The target is a bacterial RelE/ParE family toxin from a type II toxin-antitoxin system.

Target sequence: MDFEIEKKELIELYTTGKSKRLPPGIAYKFVDRIERIKASKTIDDLRNPPSMNFEKMQGHDNTFSIRLNQQYRLIFIVEFADKEMKTGKVYVKEIWDHGKKY

Starting nanobody binder, numbered sequentially rather than by an antibody scheme: QVQLVESGGGLVQAGGSLRLSCAASGSIFGPALSGWYRQAPGKQRELVATITRSGYADYADSVKGRFTISRDNAKNTVYLQMNSLKPEDTAVYYCRHAQKRDSKIYVYWGQGTQVTVSS

Structure prediction before any mutation:
Amino acid sequence: MDFEIEKKELIELYTTGKSKRLPPGIAYKFVDRIERIKASKTIDDLRNPPSMNFEKMQGHDNTFSIRLNQQYRLIFIVEFADKEMKTGKVYVKEIWDHGKKY
Amino acid sequence: QVQLVESGGGLVQAGGSLRLSCAASGSIFGPALSGWYRQAPGKQRELVATITRSGYADYADSVKGRFTISRDNAKNTVYLQMNSLKPEDTAVYYCRHAQKRDSKIYVYWGQGTQVTVSS
């Protein structure tokens, strides 16, 4: 699926591996998760591996999360292109630590 | 305009070593984040290692202690030293560079080099 990253800090993390507020080891996980999103054909492909803990976020339209590590989650929105809500464009929004946004 | 060329793959016996190289050509201003991926037949492509411009490296759990990523910024080249190779390491290995230009993200992939580990 196609993706977009709007936050400058996340673009910096994706392209350089550095962040002012996130630990340096997070870059590996972030890049891995973005490449998995790129390679997925449908949103359901993100349920594997189960260790990513793919979840729909309750109370938010078309908002999902996957685990980066034990502490951080990647938050993204999907603009679905189909009636069955299987495929679309992914908008990478934030990295969260127990509700704290980055 | 940017080309990545992997080399150093081949056939090796289990327990052996290989050193992969990824040379960048063109107008790359030293890649900021570089990595190695691999794809075995019938499997999804997986991230193996990453390295920042300053040399901070990270690895997949399956290769920690056996593989070492390094870079030579003067040569625009990234290396993967693979020791204690196992048949499970058999895959096509790809290098990847990422950079930002004009508010866009550009990702460059090499064509891949085959690594085959026989038991």

All structures and binding outcomes here are computational predictions, and none has been measured.

## Candidate 1

In the binder, Ser54 in CDR2 grazes the target's Lys18, while Asp102 in CDR3 has no lasting contact. Are Ser54 to Asp and Asp102 to Arg a gain or a loss for binding?

Result: A predicted gain, and this becomes the current lead. Asp54 forms a salt bridge with target Lys18, while Arg102 remains unengaged. The charge pair is the likely reason, though neither substitution is tried alone.

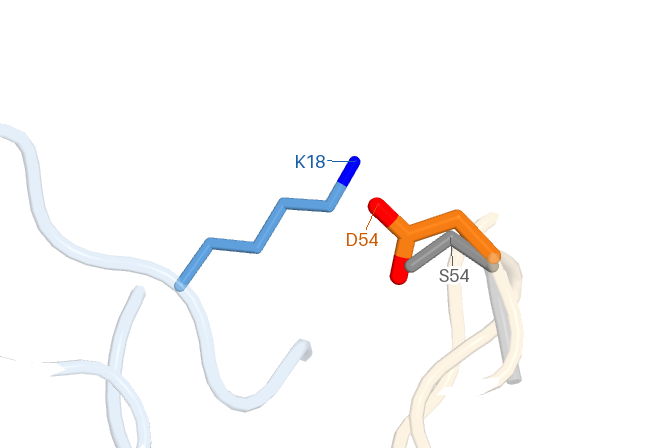
Ser54 to Asp beside target Lys18, with the old side chain gray, the new one orange and target residues blue. Dashes in these pictures mark polar contacts in a single prediction; the text follows the consensus of the predictions, so the two can differ.

## Candidate 2

The binder's Thr50 rests on target Tyr28, which Tyr59 only brushes. Tyr56 covers target Pro24 and Gly25, and Lys100 meets target Thr15. Do Thr50 to Glu, Tyr56 to Asp, Tyr59 to Ser and Lys100 to Phe improve affinity?

Result: No, predicted affinity drops sharply. The binder cannot be placed reliably, so its contacts are unknown. Acids may be poorly suited to this largely nonpolar patch.

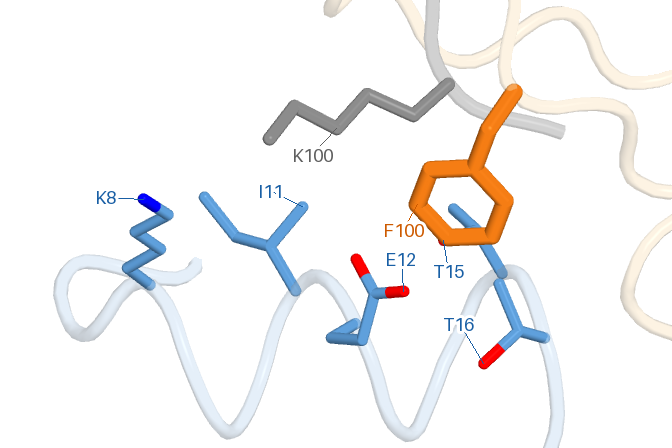
Lys100 to Phe, overlaid on the earlier design's pose, near target Ile11 and Thr15.

## Candidate 3

Binder Ile105, in CDR3, nestles among the target's helical Ile11, Tyr14 and Thr15, and Tyr56 lies over target Pro24 and Gly25. After Tyr56 to Phe and Ile105 to Leu, is binding more or less avid?

Result: Much less avid, the model suggests. Phe56 keeps only target Pro24. Leu105 keeps target Tyr14 but trades Ile11 and Thr15 for Ile5, and Asp54 settles against target Lys18. Leucine branches farther from the backbone than isoleucine and may fit this helix less well.

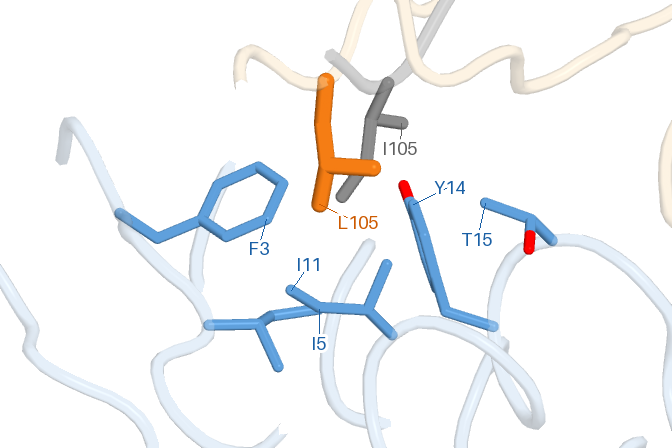
Ile105 to Leu among target Ile5, Ile11, Tyr14 and Thr15.

## Candidate 4

Binder Leu33, in CDR1, makes a backbone hydrogen bond with target Thr15 and leans on Thr16 and Gly17. Ile105 meets the same helix. How would binding shift with Leu33 to Val and Ile105 to Phe?

Result: It is predicted to weaken greatly, with no dependable arrangement of the complex. Valine may be too short, or phenylalanine too bulky.

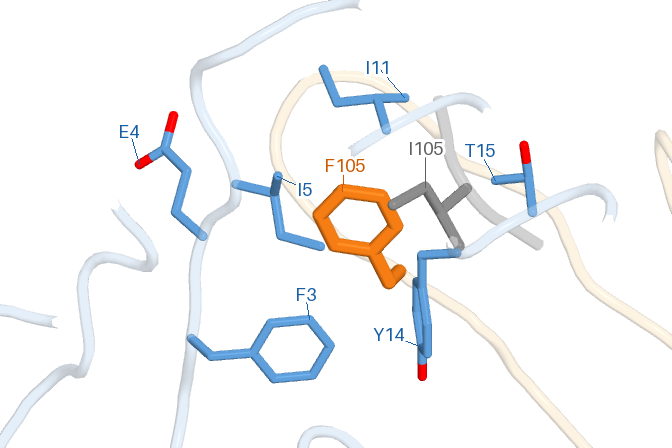
Ile105 to Phe near target Ile11, Tyr14 and Thr15.

## Candidate 5

Leu33 holds the end of that target helix, and Tyr59 skims target Tyr28. Would you call Leu33 to Glu with Tyr59 to Leu a gain or a loss?

Result: A large predicted loss, and the binder's placement is uncertain. Burying an acid where leucine sat could be costly.

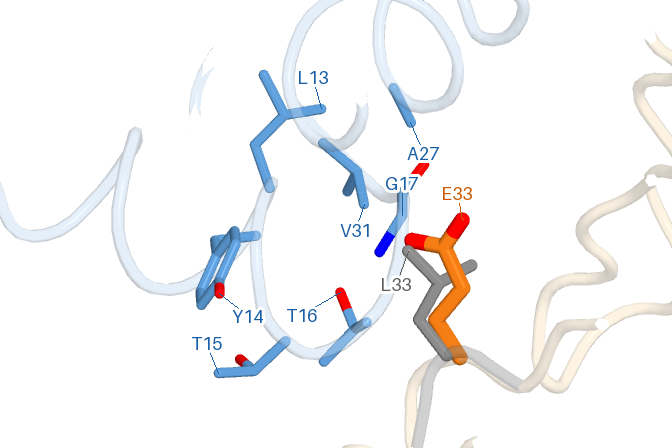
Leu33 to Glu, overlaid on the earlier design's pose, near target Thr15, Thr16 and Gly17.

## Candidate 6

Binder Ala32 lightly touches target Thr15 and Thr16, Lys100 rests on target Thr15, and Ile28 and Arg101 have no regular partner. Do Ile28 to Asp, Ala32 to Gly, Lys100 to Leu and Arg101 to Leu improve affinity?

Result: Yes, predicted affinity improves, and all four substitutions enter the current lead. Leu100 contacts both Ile11 and Thr15 of the target, and binder Ala98 now meets Thr15 too. Gly32 keeps its light touch, while Asp28 and Leu101 stay unengaged. A nonpolar side chain beside target Ile11 plausibly helps, but the credit cannot be divided.

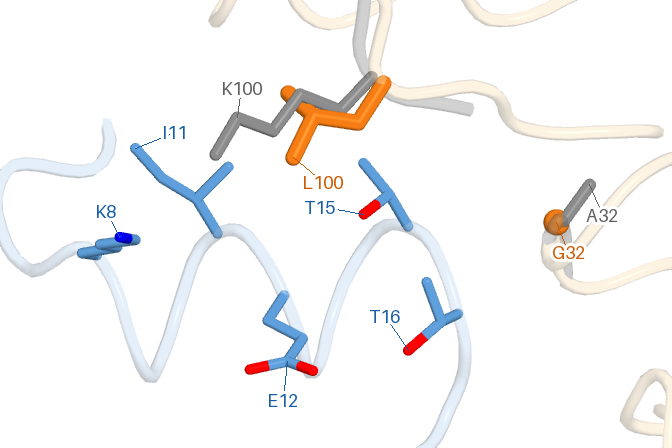
Lys100 to Leu and Ala32 to Gly near target Ile11, Thr15 and Thr16.

## Candidate 7

Binder Thr50, Asp54, Tyr56 and Val107 meet the target at Tyr28, Lys18, the Pro24 and Gly25 pair, and Tyr14, respectively. After Thr50 to Ile, Asp54 to Gly, Tyr56 to Phe and Val107 to Arg, is binding more or less avid?

Result: Apparently neither; modelled binding is about the same, and the current lead stays. Ile50 adds target Ala27. Arg107 hydrogen-bonds to target Tyr14, forms a salt bridge with Glu35 and touches Phe3, but also meets the like-charged Lys38. Gly54 loses the salt bridge, Phe56 loses target Gly25, and Leu33 replaces Ala98 against target Thr15.

Gains and losses may cancel. Since Phe56 is tolerated here, Leu105 becomes the likelier cause of the drop in candidate 3.

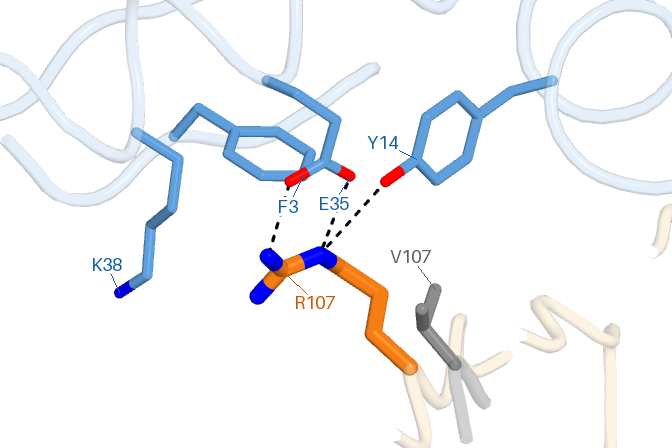
Val107 to Arg among target Phe3, Tyr14, Glu35 and Lys38.

## Candidate 8

Binder Arg96, in CDR3, hydrogen-bonds to target Tyr14 and lies against Glu35 in a salt bridge. Ser103 has no lasting contact. How would binding shift with Arg96 to Lys and Ser103 to Gly?

Result: It is expected to weaken. Lys96 keeps both polar links but loses the close fit against target Glu35, and Gly103 stays unengaged. Arginine's broad, flat tip may offer something that charge alone does not.

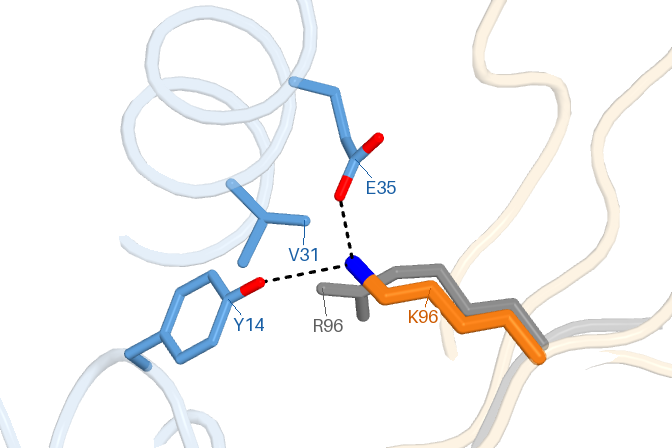
Arg96 to Lys near target Tyr14, Val31 and Glu35.

## Candidate 9

Binder Phe29 has no regular partner, whereas Arg96 links target Tyr14 and Glu35. Is Phe29 to Tyr with Arg96 to Lys a gain or a loss?

Result: A predicted loss. Tyr29 finds no partner, Lys96 again keeps only the polar links, and Ala98 leaves target Thr15. A repeated drop with a different companion substitution points toward the lysine.

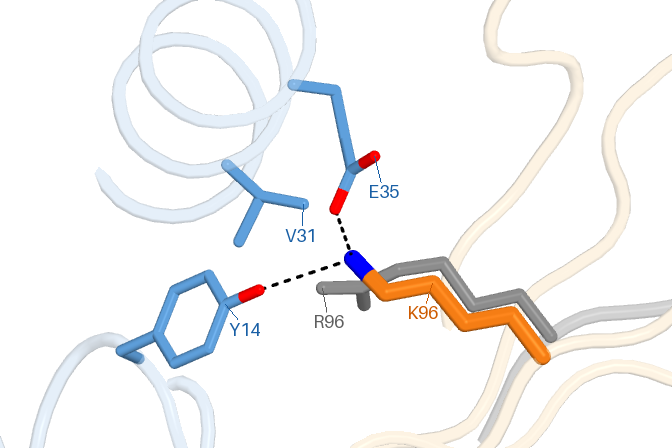
Arg96 to Lys beside target Tyr14 and Glu35.

## Candidate 10

Tyr56 covers target Pro24 and Gly25, and Arg96 pairs with target Glu35. Do Tyr56 to Ile and Arg96 to Lys improve affinity?

Result: No, computed affinity falls steeply. Lys96 behaves as before, Ala98 leaves target Thr15, and Ile56 loses its hold altogether. The deeper drop suggests that isoleucine cannot replace a ring lying against proline and glycine.

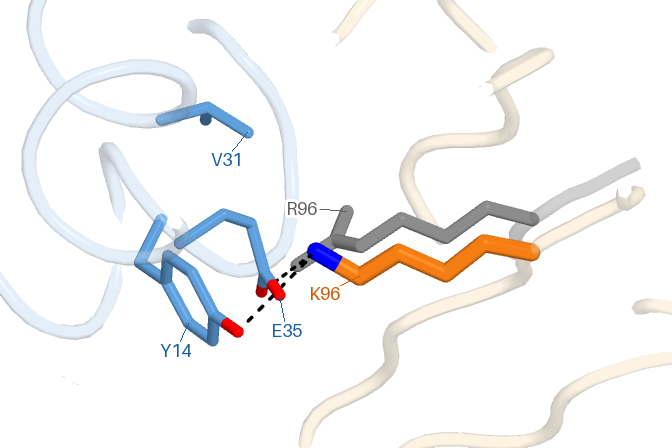
Arg96 to Lys with target Tyr14, Val31 and Glu35.

## Candidate 11

Binder Leu33, Tyr56 and Arg96 engage the target around Thr16, Pro24 and Glu35, respectively, while Tyr59 grazes target Tyr28. After Leu33 to Val, Tyr56 to Glu, Tyr59 to Phe and Arg96 to Pro, is binding more or less avid?

Result: Far less avid by prediction, with no trustworthy binding position. Several anchors change together, and proline can supply neither of arginine's polar links.

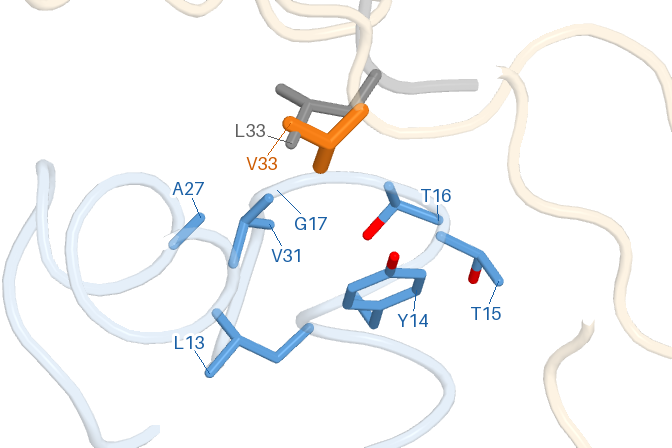
Leu33 to Val near target Thr15, Thr16 and Gly17.

## Candidate 12

Binder Pro31 brushes target Thr15 and Thr16, and Ala98 rests on that Thr15. Tyr56 covers target Pro24, and Arg96 holds target Tyr14 and Glu35. How would binding shift with Pro31 to Phe, Tyr56 to Leu, Arg96 to Gly and Ala98 to Ser?

Result: It is predicted to weaken severely, leaving the complex ill defined. Losing both the ring and the positive charge is a plausible cause.

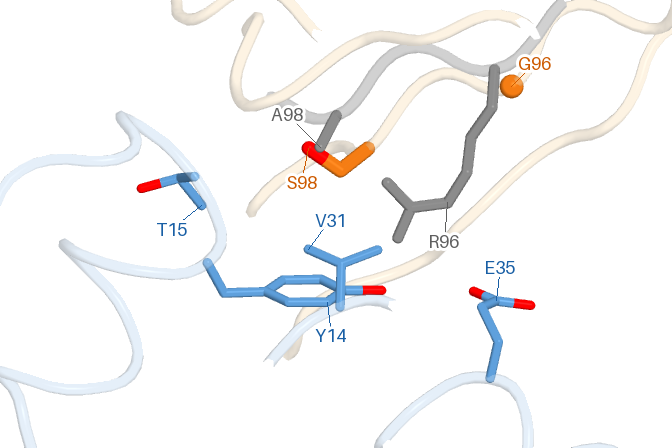
Arg96 to Gly and Ala98 to Ser near target Tyr14, Thr15 and Glu35.

## Candidate 13

Binder Asp54 pairs with target Lys18, Asp58 lies against target Tyr28 with Tyr59 just grazing it, and Val107 meets target Tyr14. Are Asp54 to Glu, Asp58 to Ser, Tyr59 to Met and Val107 to Ile a gain or a loss?

Result: A large predicted loss. Every new residue keeps its partner, and Glu54 adds close contact to its salt bridge. Only Ala98's touch on target Thr15 disappears, so the contacts do not explain the drop.

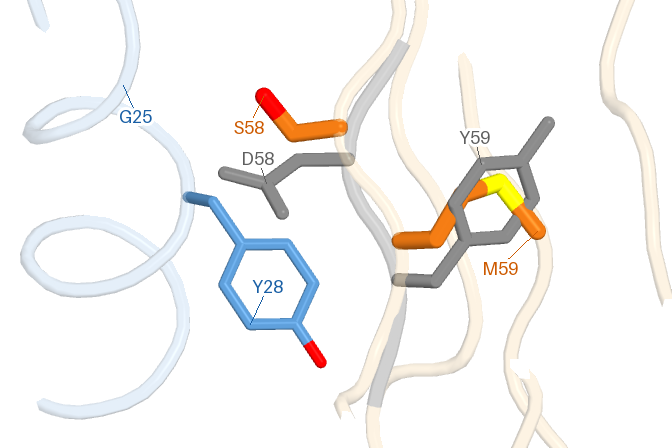
Asp58 to Ser and Tyr59 to Met near target Gly25 and Tyr28.

## Candidate 14

Asp58 and, more faintly, Tyr59 touch target Tyr28. Do Asp58 to Pro and Tyr59 to Arg improve affinity?

Result: No, predicted affinity drops markedly. Both positions still reach target Tyr28, but binder Thr50 loses it, and Ala98 leaves target Thr15. Proline may distort this stretch of CDR2, though the arginine could also contribute.

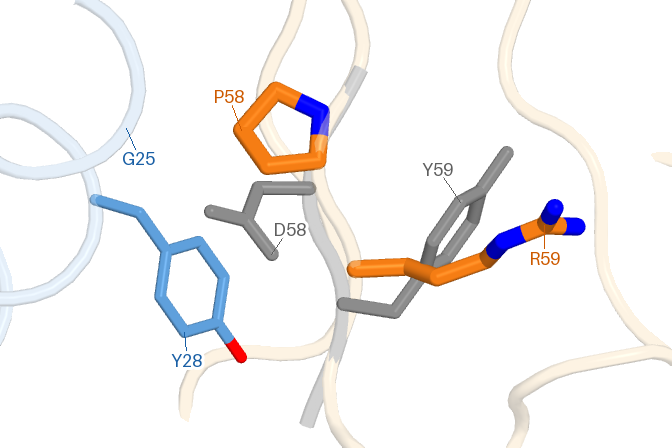
Asp58 to Pro and Tyr59 to Arg near target Gly25 and Tyr28.

## Candidate 15

Binder Asp58 rests on target Tyr28, and Leu100 on target Ile11 and Thr15. Arg102 and Tyr106 have no lasting contact. After Asp58 to Asn, Leu100 to Ile, Arg102 to Gly and Tyr106 to Ala, is binding more or less avid?

Result: Much less avid in the model. Asn58 and Ile100 keep their partners, Gly102 and Ala106 gain none, and Ala98 leaves target Thr15. These contacts explain little; the missing acid or a looser CDR3 might matter.

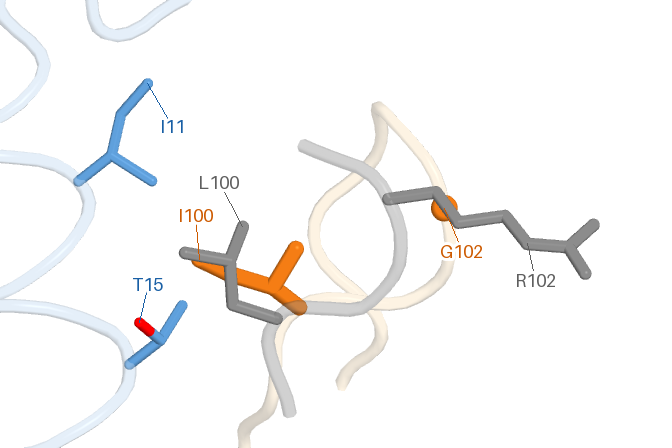
Leu100 to Ile and Arg102 to Gly, with target Ile11 and Thr15.

## Candidate 16

Leu33 and Ile105 both engage the target helix carrying Thr15. How would binding shift with Leu33 to Val and Ile105 to Thr?

Result: It is expected to weaken greatly, and no reliable complex emerges. Both side chains shrink and one turns polar, probably loosening the fit around the helix.

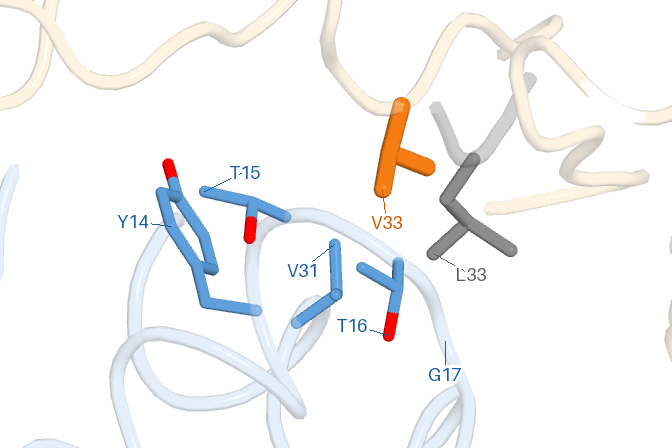
Leu33 to Val near target Tyr14, Thr15, Thr16 and Gly17.

## Candidate 17

Leu33 leans on target Thr16 and Gly17, and Arg96 links target Tyr14 and Glu35. Is Leu33 to Lys with Arg96 to Thr a gain or a loss?

Result: A heavy predicted loss, with the binder's position unresolved. Lysine may be hard to bury here, and threonine cannot form a salt bridge.

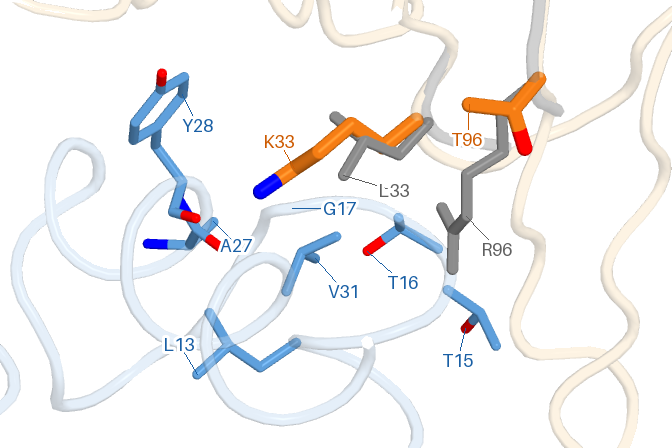
Leu33 to Lys and Arg96 to Thr, overlaid on the earlier design's pose, near target Thr16, Gly17 and Val31.

## Candidate 18

Tyr59 skims target Tyr28, while Arg96 holds target Tyr14 and Glu35. Do Tyr59 to Met and Arg96 to Asn improve affinity?

Result: No, computed affinity falls a long way, and the docking is uncertain. Asparagine probably lacks the reach, as well as the charge, to pair with target Glu35.

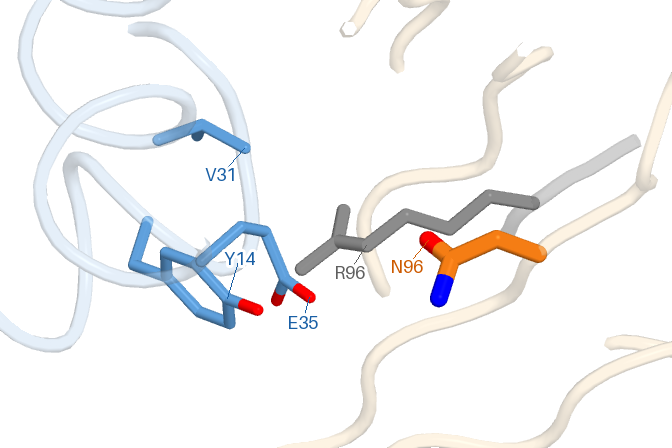
Arg96 to Asn near target Tyr14, Val31 and Glu35.

## Candidate 19

Tyr56 covers target Pro24 and Gly25, and Asp58 meets target Tyr28. After Tyr56 to Ile and Asp58 to Asn, is binding more or less avid?

Result: Far less avid, by prediction. Ile56 again loses contact, Asn58 keeps target Tyr28, and Ala98 leaves target Thr15. A new hydrogen bond from binder Gln44 to target Arg36 apparently cannot compensate. The missing ring is again a suspect.

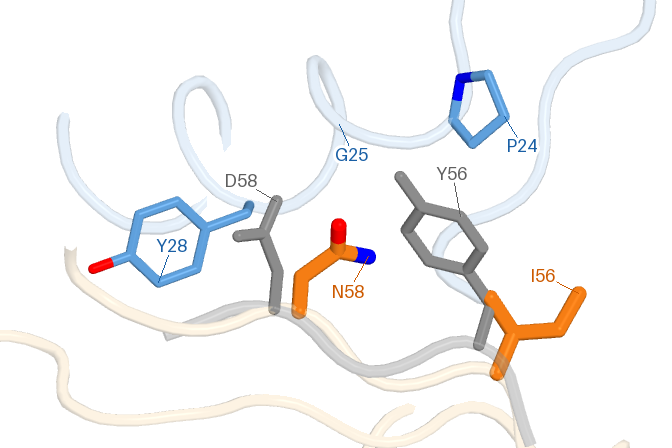
Asp58 to Asn and Tyr56 to Ile near target Pro24, Gly25 and Tyr28.

## What the target wants

The best design is candidate 6, carrying Ile28 to Asp, Ala32 to Gly, Ser54 to Asp, Lys100 to Leu, Arg101 to Leu and Asp102 to Arg. It is predicted to bind far better than the starting binder, with moderate confidence in the modelled interface.

Final sequence: QVQLVESGGGLVQAGGSLRLSCAASGSDFGPGLSGWYRQAPGKQRELVATITRDGYADYADSVKGRFTISRDNAKNTVYLQMNSLKPEDTAVYYCRHAQLLRSKIYVYWGQGTQVTVSS

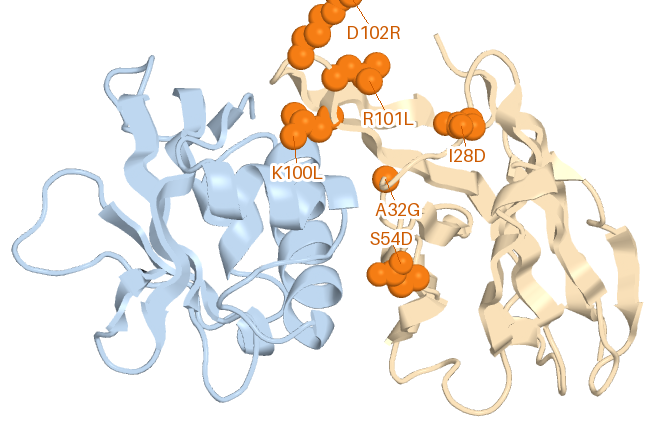
The final complex, with the target pale blue, the binder pale orange and side chains that differ from the start as orange spheres.

The predictions favor nonpolar side chains along the target helix from Ile11 to Thr16: binder Leu33, Leu100 and Ile105, supported by Ala98 and Val107. They favor an aromatic ring at binder position 56, over target Pro24 and Gly25. Target Tyr28 is held by binder Thr50 and Asp58 and by hydrogen bonds from the backbone of framework residues Leu47 and Ala60.

Among charges, the predictions favor binder Arg96 against target Tyr14 and Glu35, where even lysine seems to fall short. Binder Asp54 opposite target Lys18 appears useful, though its loss may be offset elsewhere.

They disfavor shortening or charging binder Leu33, reshaping Ile105, removing the ring at 56, and replacing Arg96, Asp58 or Tyr59. Because substitutions always come in groups, each of these preferences is an inference, and the one for the lightly engaged Tyr59 is especially tentative.